The site on this Terrabacteria-group acyltransferase posed a mixed chemical problem. Its loops presented aromatic and aliphatic side chains alongside arginines, histidines and backbone polar groups, so a binder had to cover greasy surface without stranding polar atoms away from water.

Target sequence: MSEAIISNLAADPDAIVVGQNSHIRGQLLTYGHGGQITIGDWCYVGARSELWSMESISIGDRVLIAHDVNIHDGTAHSRVAAERHRHFRHIVERGHPTTAKQLPGVFSSAIVIEDDVWISFGVTILKGVTIGQGSIIAAGSVVTKDVPPQTLYRCQISPILTPLSAVLQPGQLT

Starting design, a helical minibinder of 66 residues: SEEEEAILELLAAFAYELKEVRREESGEKGESIAAQLEENMDRIKDRLREAFGFTDEELEEVVRSV

Predicted complex (target, then binder):
């Protein structure tokens, strides 16, 4: 038995489907207002990884996902503070919302991970991304764009060095 | 190469998780997860052998170093 935590908030029996010979750890969550997770055959999802869907996350066959991976096909909360607070209050008072109308400022777009993709640890996959078959996502990457098949995706970290505030010029203090 | 490094990091990630499972899970459940992890690691090792010429000794050193 896998150690996956299954959170099917809409109680939809078809929301989460896992194929044969797949070992899933971490959490599979579908929201009350929507979501679907499908995982094909011979897949592995590592510990502490989270697949959270409010629209659709589709994973093909023979996909390897390491530990501490985050795959979220939506923005969990609005950027507007009042909307975030109303969302939180709704959860506390009534449970998770059951319609998209209750969630202004929350957006989703399907994620597709094709066959034979390998995803290393600490990767984050954002909404709307398709990762083509046989591709490899390097550790710690944030995937914000589609990845063609048979491609290494790797985030190149270039630090941005901004000096703390310089001595103010005359006239800039007014 | 960048591809070689990325695949080595993935092998190390599964080796790390295997150690955690063996320390924290017991019985048939722990053994089932460990077997799957070892099978996944074998697939990753095969890729390193085929594409980059790694030897069994080099691959086992990666696993031991985790």
């Amino acid at each position: 038995m896998s150690e996956a935590i299954i959170s099917n908030l809409a109680a939809d029996p078809d929301a989460i489907v896992v194929g044969q010979n797949s070992h899933i750890r971490g959490q599979l969550l579908t929201y009350g207002h929507g979501g679907q997770i499908t995982i094909g055959d011979w897949c592995y999802v590592g510990a502490r990884s989270e697949l959270w869907s409010m629209e659709s996350i589709s994973i093909g066959d023979r996909v390897l996902i390491a530990h501490d991976v985050n795959i979220h096909d939506g923005t969990a909360h609005s950027r507007v503070a009042a909307e975030r607070h109303r969302h939180f209050r709704h959860i506390v008072e009534r449970g998770h919302p059951t319609t998209a109308k209750q969630l202004p400022g929350v957006f989703s777009s399907a994620i597709v991970i094709e066959d034979d993709v390998w995803i290393s640890f600490g990767v984050t996959i954002l909404k709307g991304v398709t990762i083509g078959q046989g591709s490899i996502i390097a550790a710690g990457s944030v995937v914000t764009k589609d990845v063609p098949p048979q491609t290494l995706y790797r985030c190149q970290i270039s630090p941005i060095l901004t000096p703390l505030s310089a001595v103010l010029q005359p006239g800039q203090l007014t | 190469s960048e591809e070689e490094e990325a695949i080595l990091e993935l092998l190390a990630a599964f080796a790390y998780e295997l150690k955690e499972v063996r320390r924290e899970e017991s019985g048939e459940k722990g053994e089932s997860i460990a077997a799957q992890l070892e099978e996944n690691m074998d697939r990753i090792k095969d890729r390193l052998r085929e594409a980059f010429g790694f030897t069994d000794e080099e691959l086992e050193e990666v696993v031991r170093s985790v």

All structures and binding effects here, however plausible, were computed and not measured. Each step mutated the incumbent, the best design up to that point.

## Step 1: N40A

Binder N40, on helix 2, lay against target L64. With alanine there, the design scored above the start and became the incumbent. A40 kept that contact, while binder R43 reached target L64 and hydrogen-bonded to the W42 backbone. A methyl group probably suited the neighboring leucine better than a polar amide did.

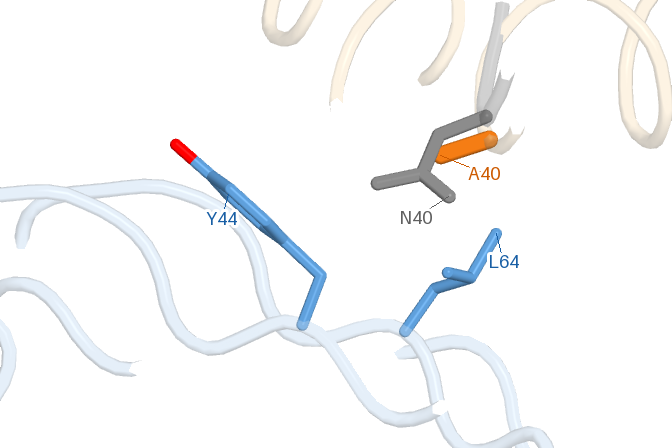
N40A beside target Y44 and L64, with the old side chain gray, the new one orange and target residues blue. These views use one predicted model apiece and draw its polar contacts as dashes; the text counts only contacts that most of the models share.

## Step 2: V21S, Q36Y, E39Q

Binder Q36 hydrogen-bonded to target H23, while V21 and E39 grazed target R25 and W42, respectively. The predicted effect was negative. Y36 spread across target H23, W42, Y44 and L64, but binder R43 lost its new contacts. The cost could not be assigned to any one mutation.

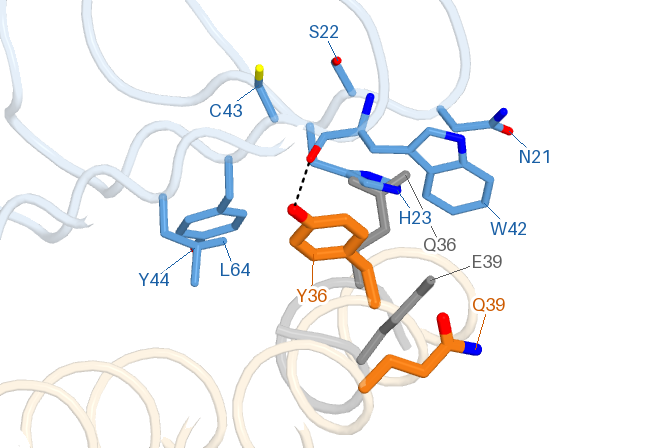
Q36Y and E39Q with target H23, W42, Y44 and L64.

## Step 3: L10I

On helix 1, binder L10 rested on target W118 and S120. Predicted affinity decreased sharply. I10 added target I136, but binder I7 shifted from that residue to target L152, and binder E17 lost its salt bridge to target R25. Branching nearer the backbone may have altered how the helix sat.

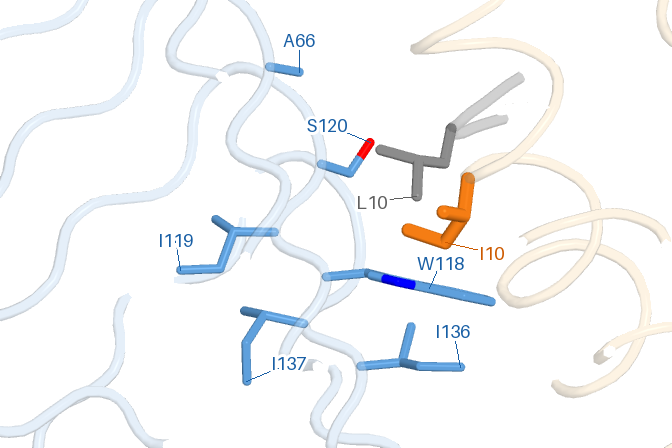
L10I with target W118, S120 and I136.

## Step 4: Y16K, E17H, E20S

Binder E17 formed a salt bridge with target R25 and hydrogen bonds with target Y44 and the A47 backbone. Binder Y16 only brushed target H67, and E20 had no stable partner. The variant scored far below the incumbent and could not be placed reliably on the target. Losing the well-connected carboxylate at 17 was a likely cause, though it was not isolated.

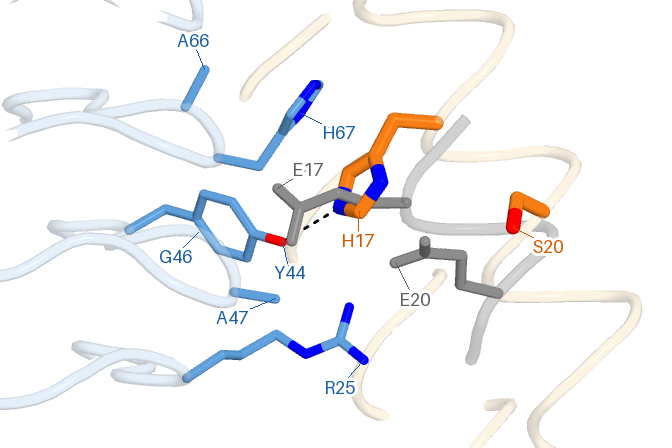
E17H and E20S with target R25, Y44, A47 and H67.

## Step 5: E20D

This mutation shortened binder E20, which made no lasting target contact. Predicted affinity decreased. D20 found no partner either, and binder Q36 lost its hydrogen bond to target H23. The local contacts did not explain the result.

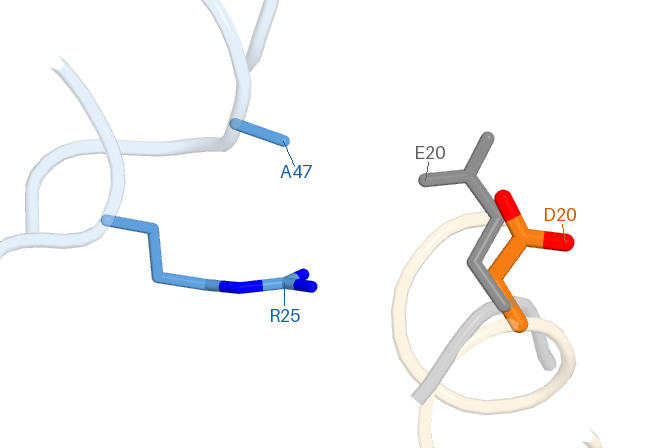
E20D with target R25 and A47.

## Step 6: E2D, Q36F, E50K

Binder E2 paired with target R154, Q36 hydrogen-bonded to target H23, and E50 had no regular contact. The predicted effect was positive, and all three mutations were carried forward.

D2 kept the salt bridge and K50 stayed unengaged, while F36 covered target H23, W42, C43, Y44 and L64. Binder E20 and V21 also engaged target R25, although binder R43 lost its contacts. A nonpolar ring on this aromatic patch was the most plausible source of the gain. Tyrosine had reached the same patch in step 2, so its hydroxyl or its companion mutations may have made the difference.

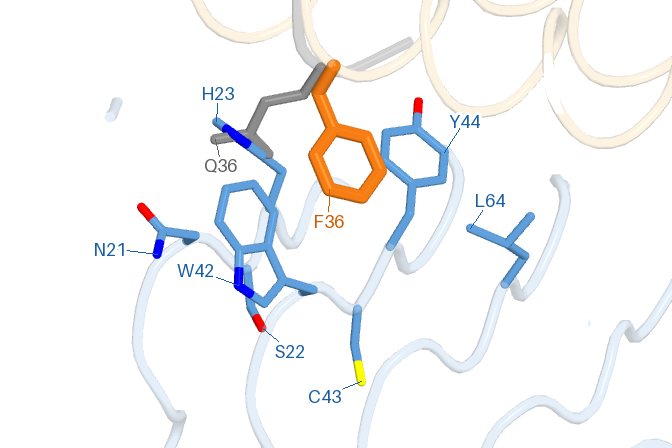
Q36F with target H23, W42, C43, Y44 and L64.

## Step 7: F36L

Leucine replaced the binder ring that stretched from target H23 to L64. The design scored far below the incumbent. L36 still touched target H23, W42 and Y44 but no longer reached C43 or L64. This single mutation suggested that hydrophobicity alone was insufficient, and that the ring's reach and flat face mattered.

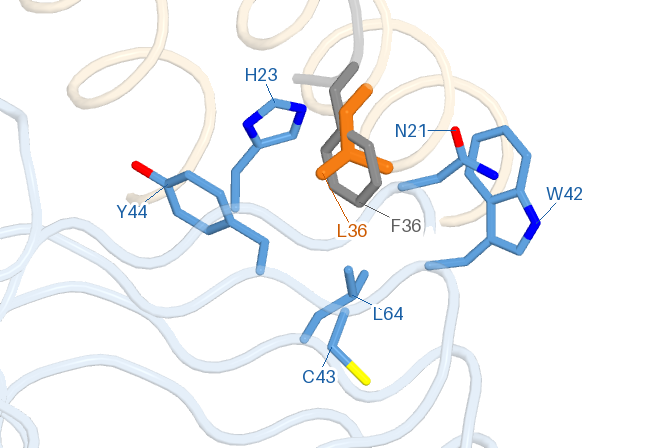
F36L with target H23, W42, C43, Y44 and L64.

## Step 8: A40V

Binder A40 sat against target L64. Enlarging it to valine had a negative predicted effect. V40 retained the contact, but binder F36 lost its own with that leucine, so the extra bulk probably interfered with the ring's fit.

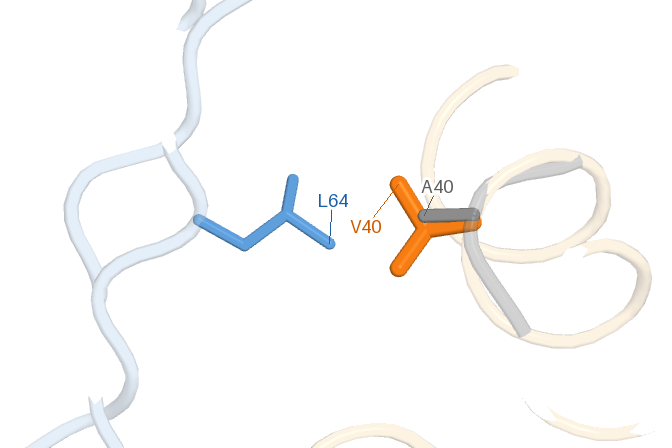
A40V with target L64.

## Step 9: I7Y, S32N, R43K

Binder I7 leaned on target I136, S32 skimmed target H23, and R43 lay at the edge of target L64 and W118. Predicted affinity decreased. Y7 kept target I136, and both Y7 and K43 met target W118. These added contacts left the decline unexplained.

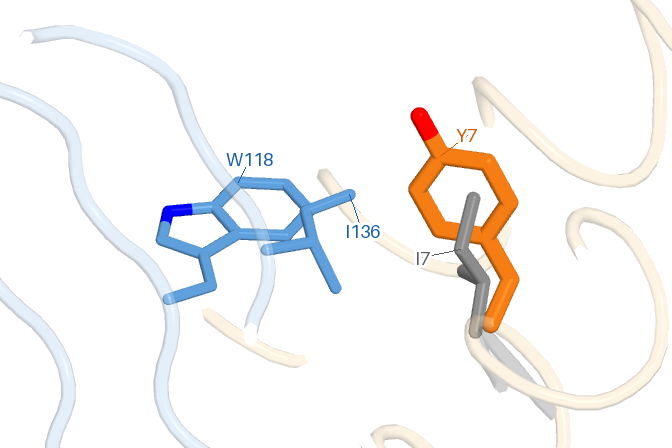
I7Y with target W118 and I136.

## Step 10: E9F, I33R

Binder E9 lightly touched target S120, F121 and A139, while I33 rested on target H23. The variant scored about level with the incumbent and was not kept. F9 remained marginal. R33 hydrogen-bonded to target H23 and reached Y44, but it also approached the positive target R25, where repulsion may have cancelled any benefit.

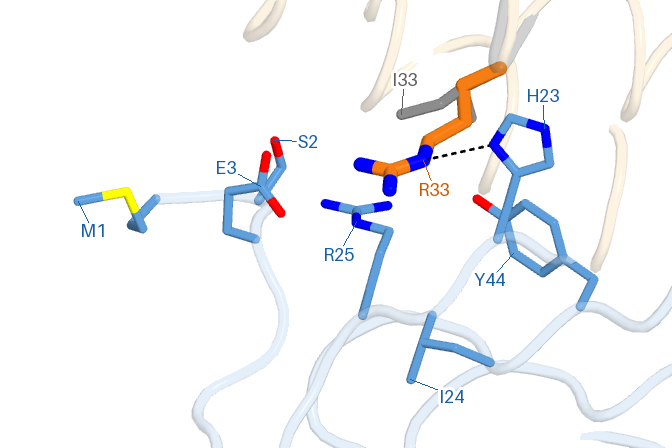
I33R with target H23, R25 and Y44.

## Step 11: L10I, E20D

Binder L10 still contacted target W118 and S120, and E20 now formed salt bridges with target R25 and R48. Predicted affinity increased, making this double mutant the incumbent.

I10 added target I136, and D20 kept only the bridge to target R25. Binder E3 took over target R154 from binder D2, and both E3 and I7 settled on target L152. Each mutation had scored below an earlier incumbent when tried alone. They may have compensated for each other, or the step 6 mutations may have changed what fitted. Unlike in step 3, binder E17 kept its salt bridge.

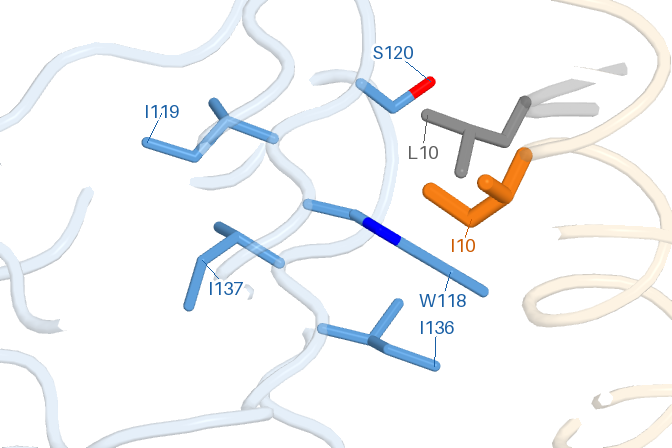
L10I with target W118, S120 and I136.

## Step 12: D20E, F36S

Binder D20 paired with target R25, and F36 covered the patch around target W42 and Y44. The predicted effect was strongly negative. E20 regained target R48, but S36 offered only a hydrogen bond to target H23. In light of step 7, removing the ring was the likelier cause.

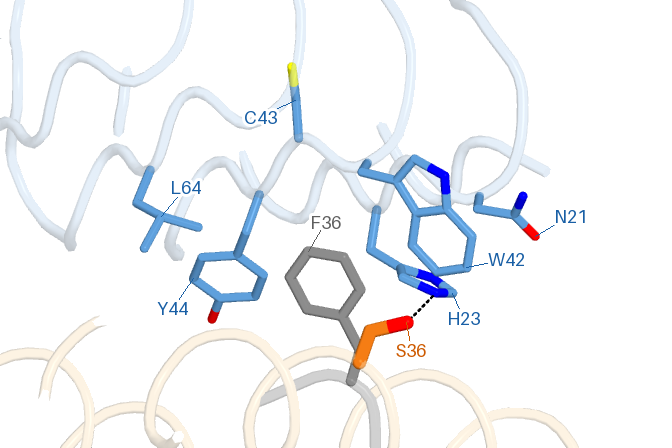
F36S with target H23, W42, Y44 and L64.

## Step 13: E25R, R47I

E25, in the binder's loop, formed a salt bridge with target R25. Binder R47 lay on target W118 and hydrogen-bonded to Q150 and the G134 backbone. This pair scored far below the incumbent.

The new loop arginine paired with target E3 but sat near the like charge of target R25. I47 kept target W118 without either hydrogen bond. Repulsion, lost polar anchoring or both could have been responsible.

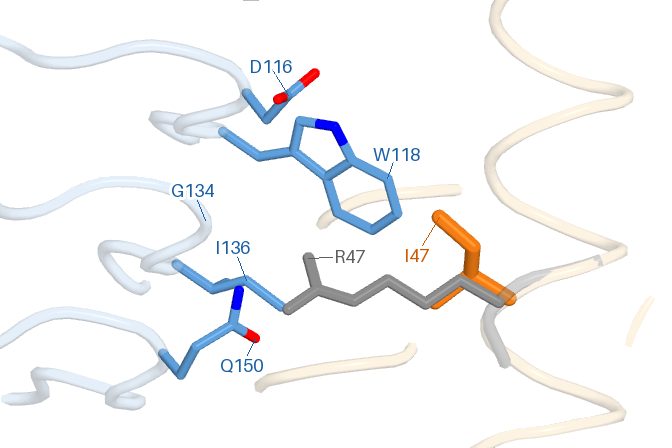
R47I with target W118, G134 and Q150.

## Step 14: Y16N, E17V, E24W

Binder Y16 contacted target H67, and E24 grazed target R25. Binder E17 bridged to that arginine and hydrogen-bonded to target Y44 and the H67 backbone. Predicted affinity decreased greatly. N16 and W24 found no stable partners, and V17 made only glancing contact. As in step 4, suspicion fell on the missing carboxylate, although other mutations again accompanied its loss.

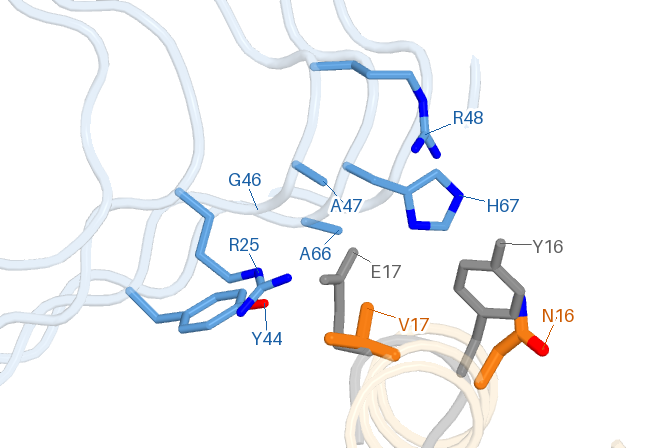
E17V and Y16N with target R25, Y44 and H67.

## Step 15: F14P

Binder F14 nestled against target Y44, L64, I65 and A66. Proline had a large negative predicted effect, and no dependable bound arrangement emerged. Besides removing the aromatic ring, proline lacks the backbone NH that a helix uses for hydrogen bonding, so packing and fold may both have suffered.

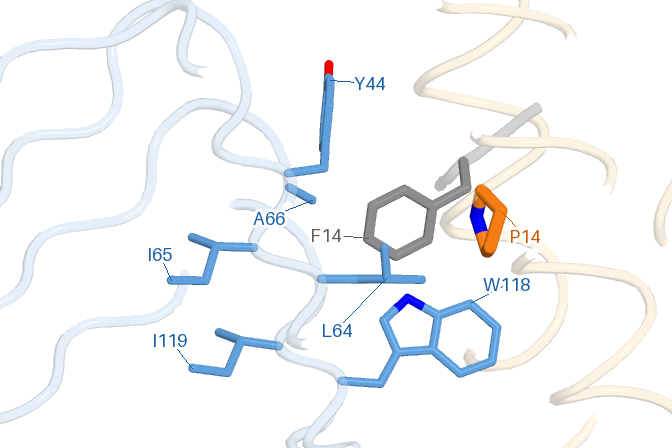
F14P with target Y44, L64, I65 and A66.

## Step 16: A6M, E25K, A40H

Binder A6 brushed target A138, L152 and R154, E25 paired with target R25, and A40 touched target L64. The design scored far below the incumbent. Its placement was too uncertain to read contacts from, but charge reversal at 25 and bulk at 40 echoed steps 13 and 8 as possible causes.

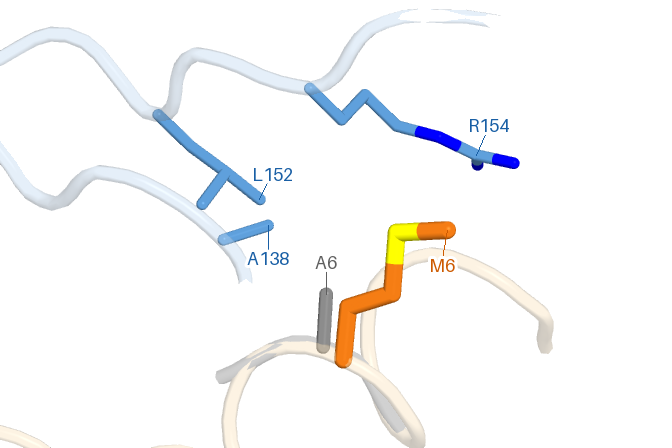
A6M with target A138, L152 and R154.

## Step 17: E3K, L37F, R47Q

Binder E3 engaged target L152 and R154, L37 lay on target Y44, and R47 held target W118, G134 and Q150. Predicted affinity decreased steeply, leaving no trustworthy model of the complex. A lysine facing an arginine, crowding at 37 and shorter reach at 47 were all possible explanations.

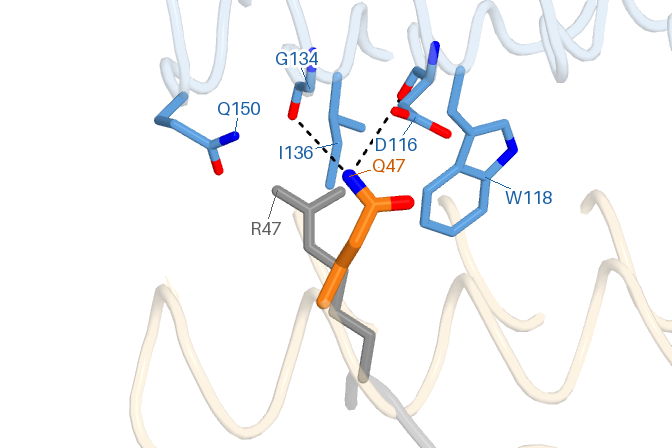
R47Q with target W118, G134 and Q150.

## Step 18: E9Q

Binder E9 now rested against target F121. Predicted affinity was essentially unchanged by glutamine, and the incumbent stayed. Q9 made the same contact, suggesting that the charge there mattered little.

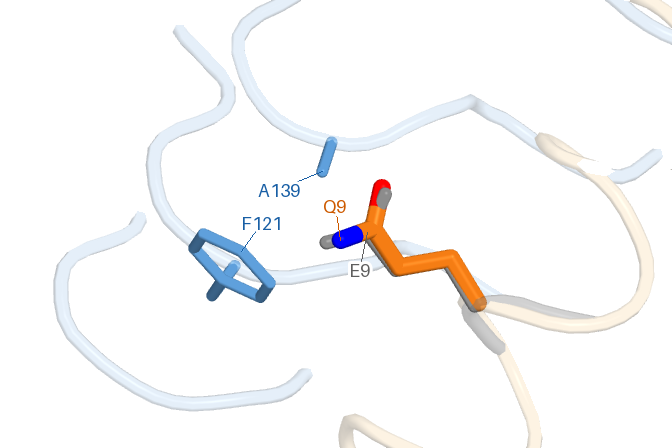
E9Q with target F121 and A139.

## The resulting design

The best design came from step 11 and scored far above the start, with a confidently predicted interface. It carried E2D, L10I, E20D, Q36F, N40A and E50K.

Final sequence: SDEEEAILEILAAFAYELKDVRREESGEKGESIAAFLEEAMDRIKDRLRKAFGFTDEELEEVVRSV

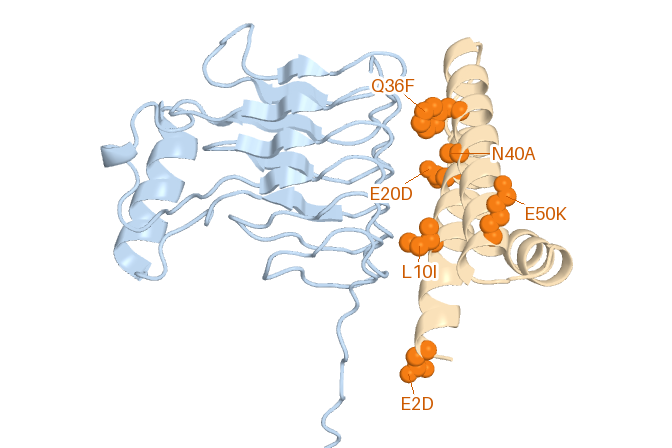
The final complex, with the target pale blue, the binder pale orange and side chains that differ from the start as orange spheres.

The predictions favored a nonpolar center, with binder F14 and F36 sharing target Y44 and L64. Phenylalanine clearly outscored leucine at 36, and alanine outscored both asparagine and valine at 40. Binder I7, I10, I33, L37 and I44 extended the packing, although isoleucine at 10 was favored only together with D20 in the later background.

Around that center, the favored design complemented the target's polar groups. Binder E17, D20 and E25 faced target R25, binder E3 faced target R154, and binder R47 reached across target W118 to hydrogen-bond with G134 and Q150. The predictions argued against proline at binder position 14, a smaller side chain at 36 and a larger one at 40. Less directly, since the evidence came from combined mutations, they also disfavored replacing binder E17 or R47, or turning the acids that faced the target's arginines into positive residues.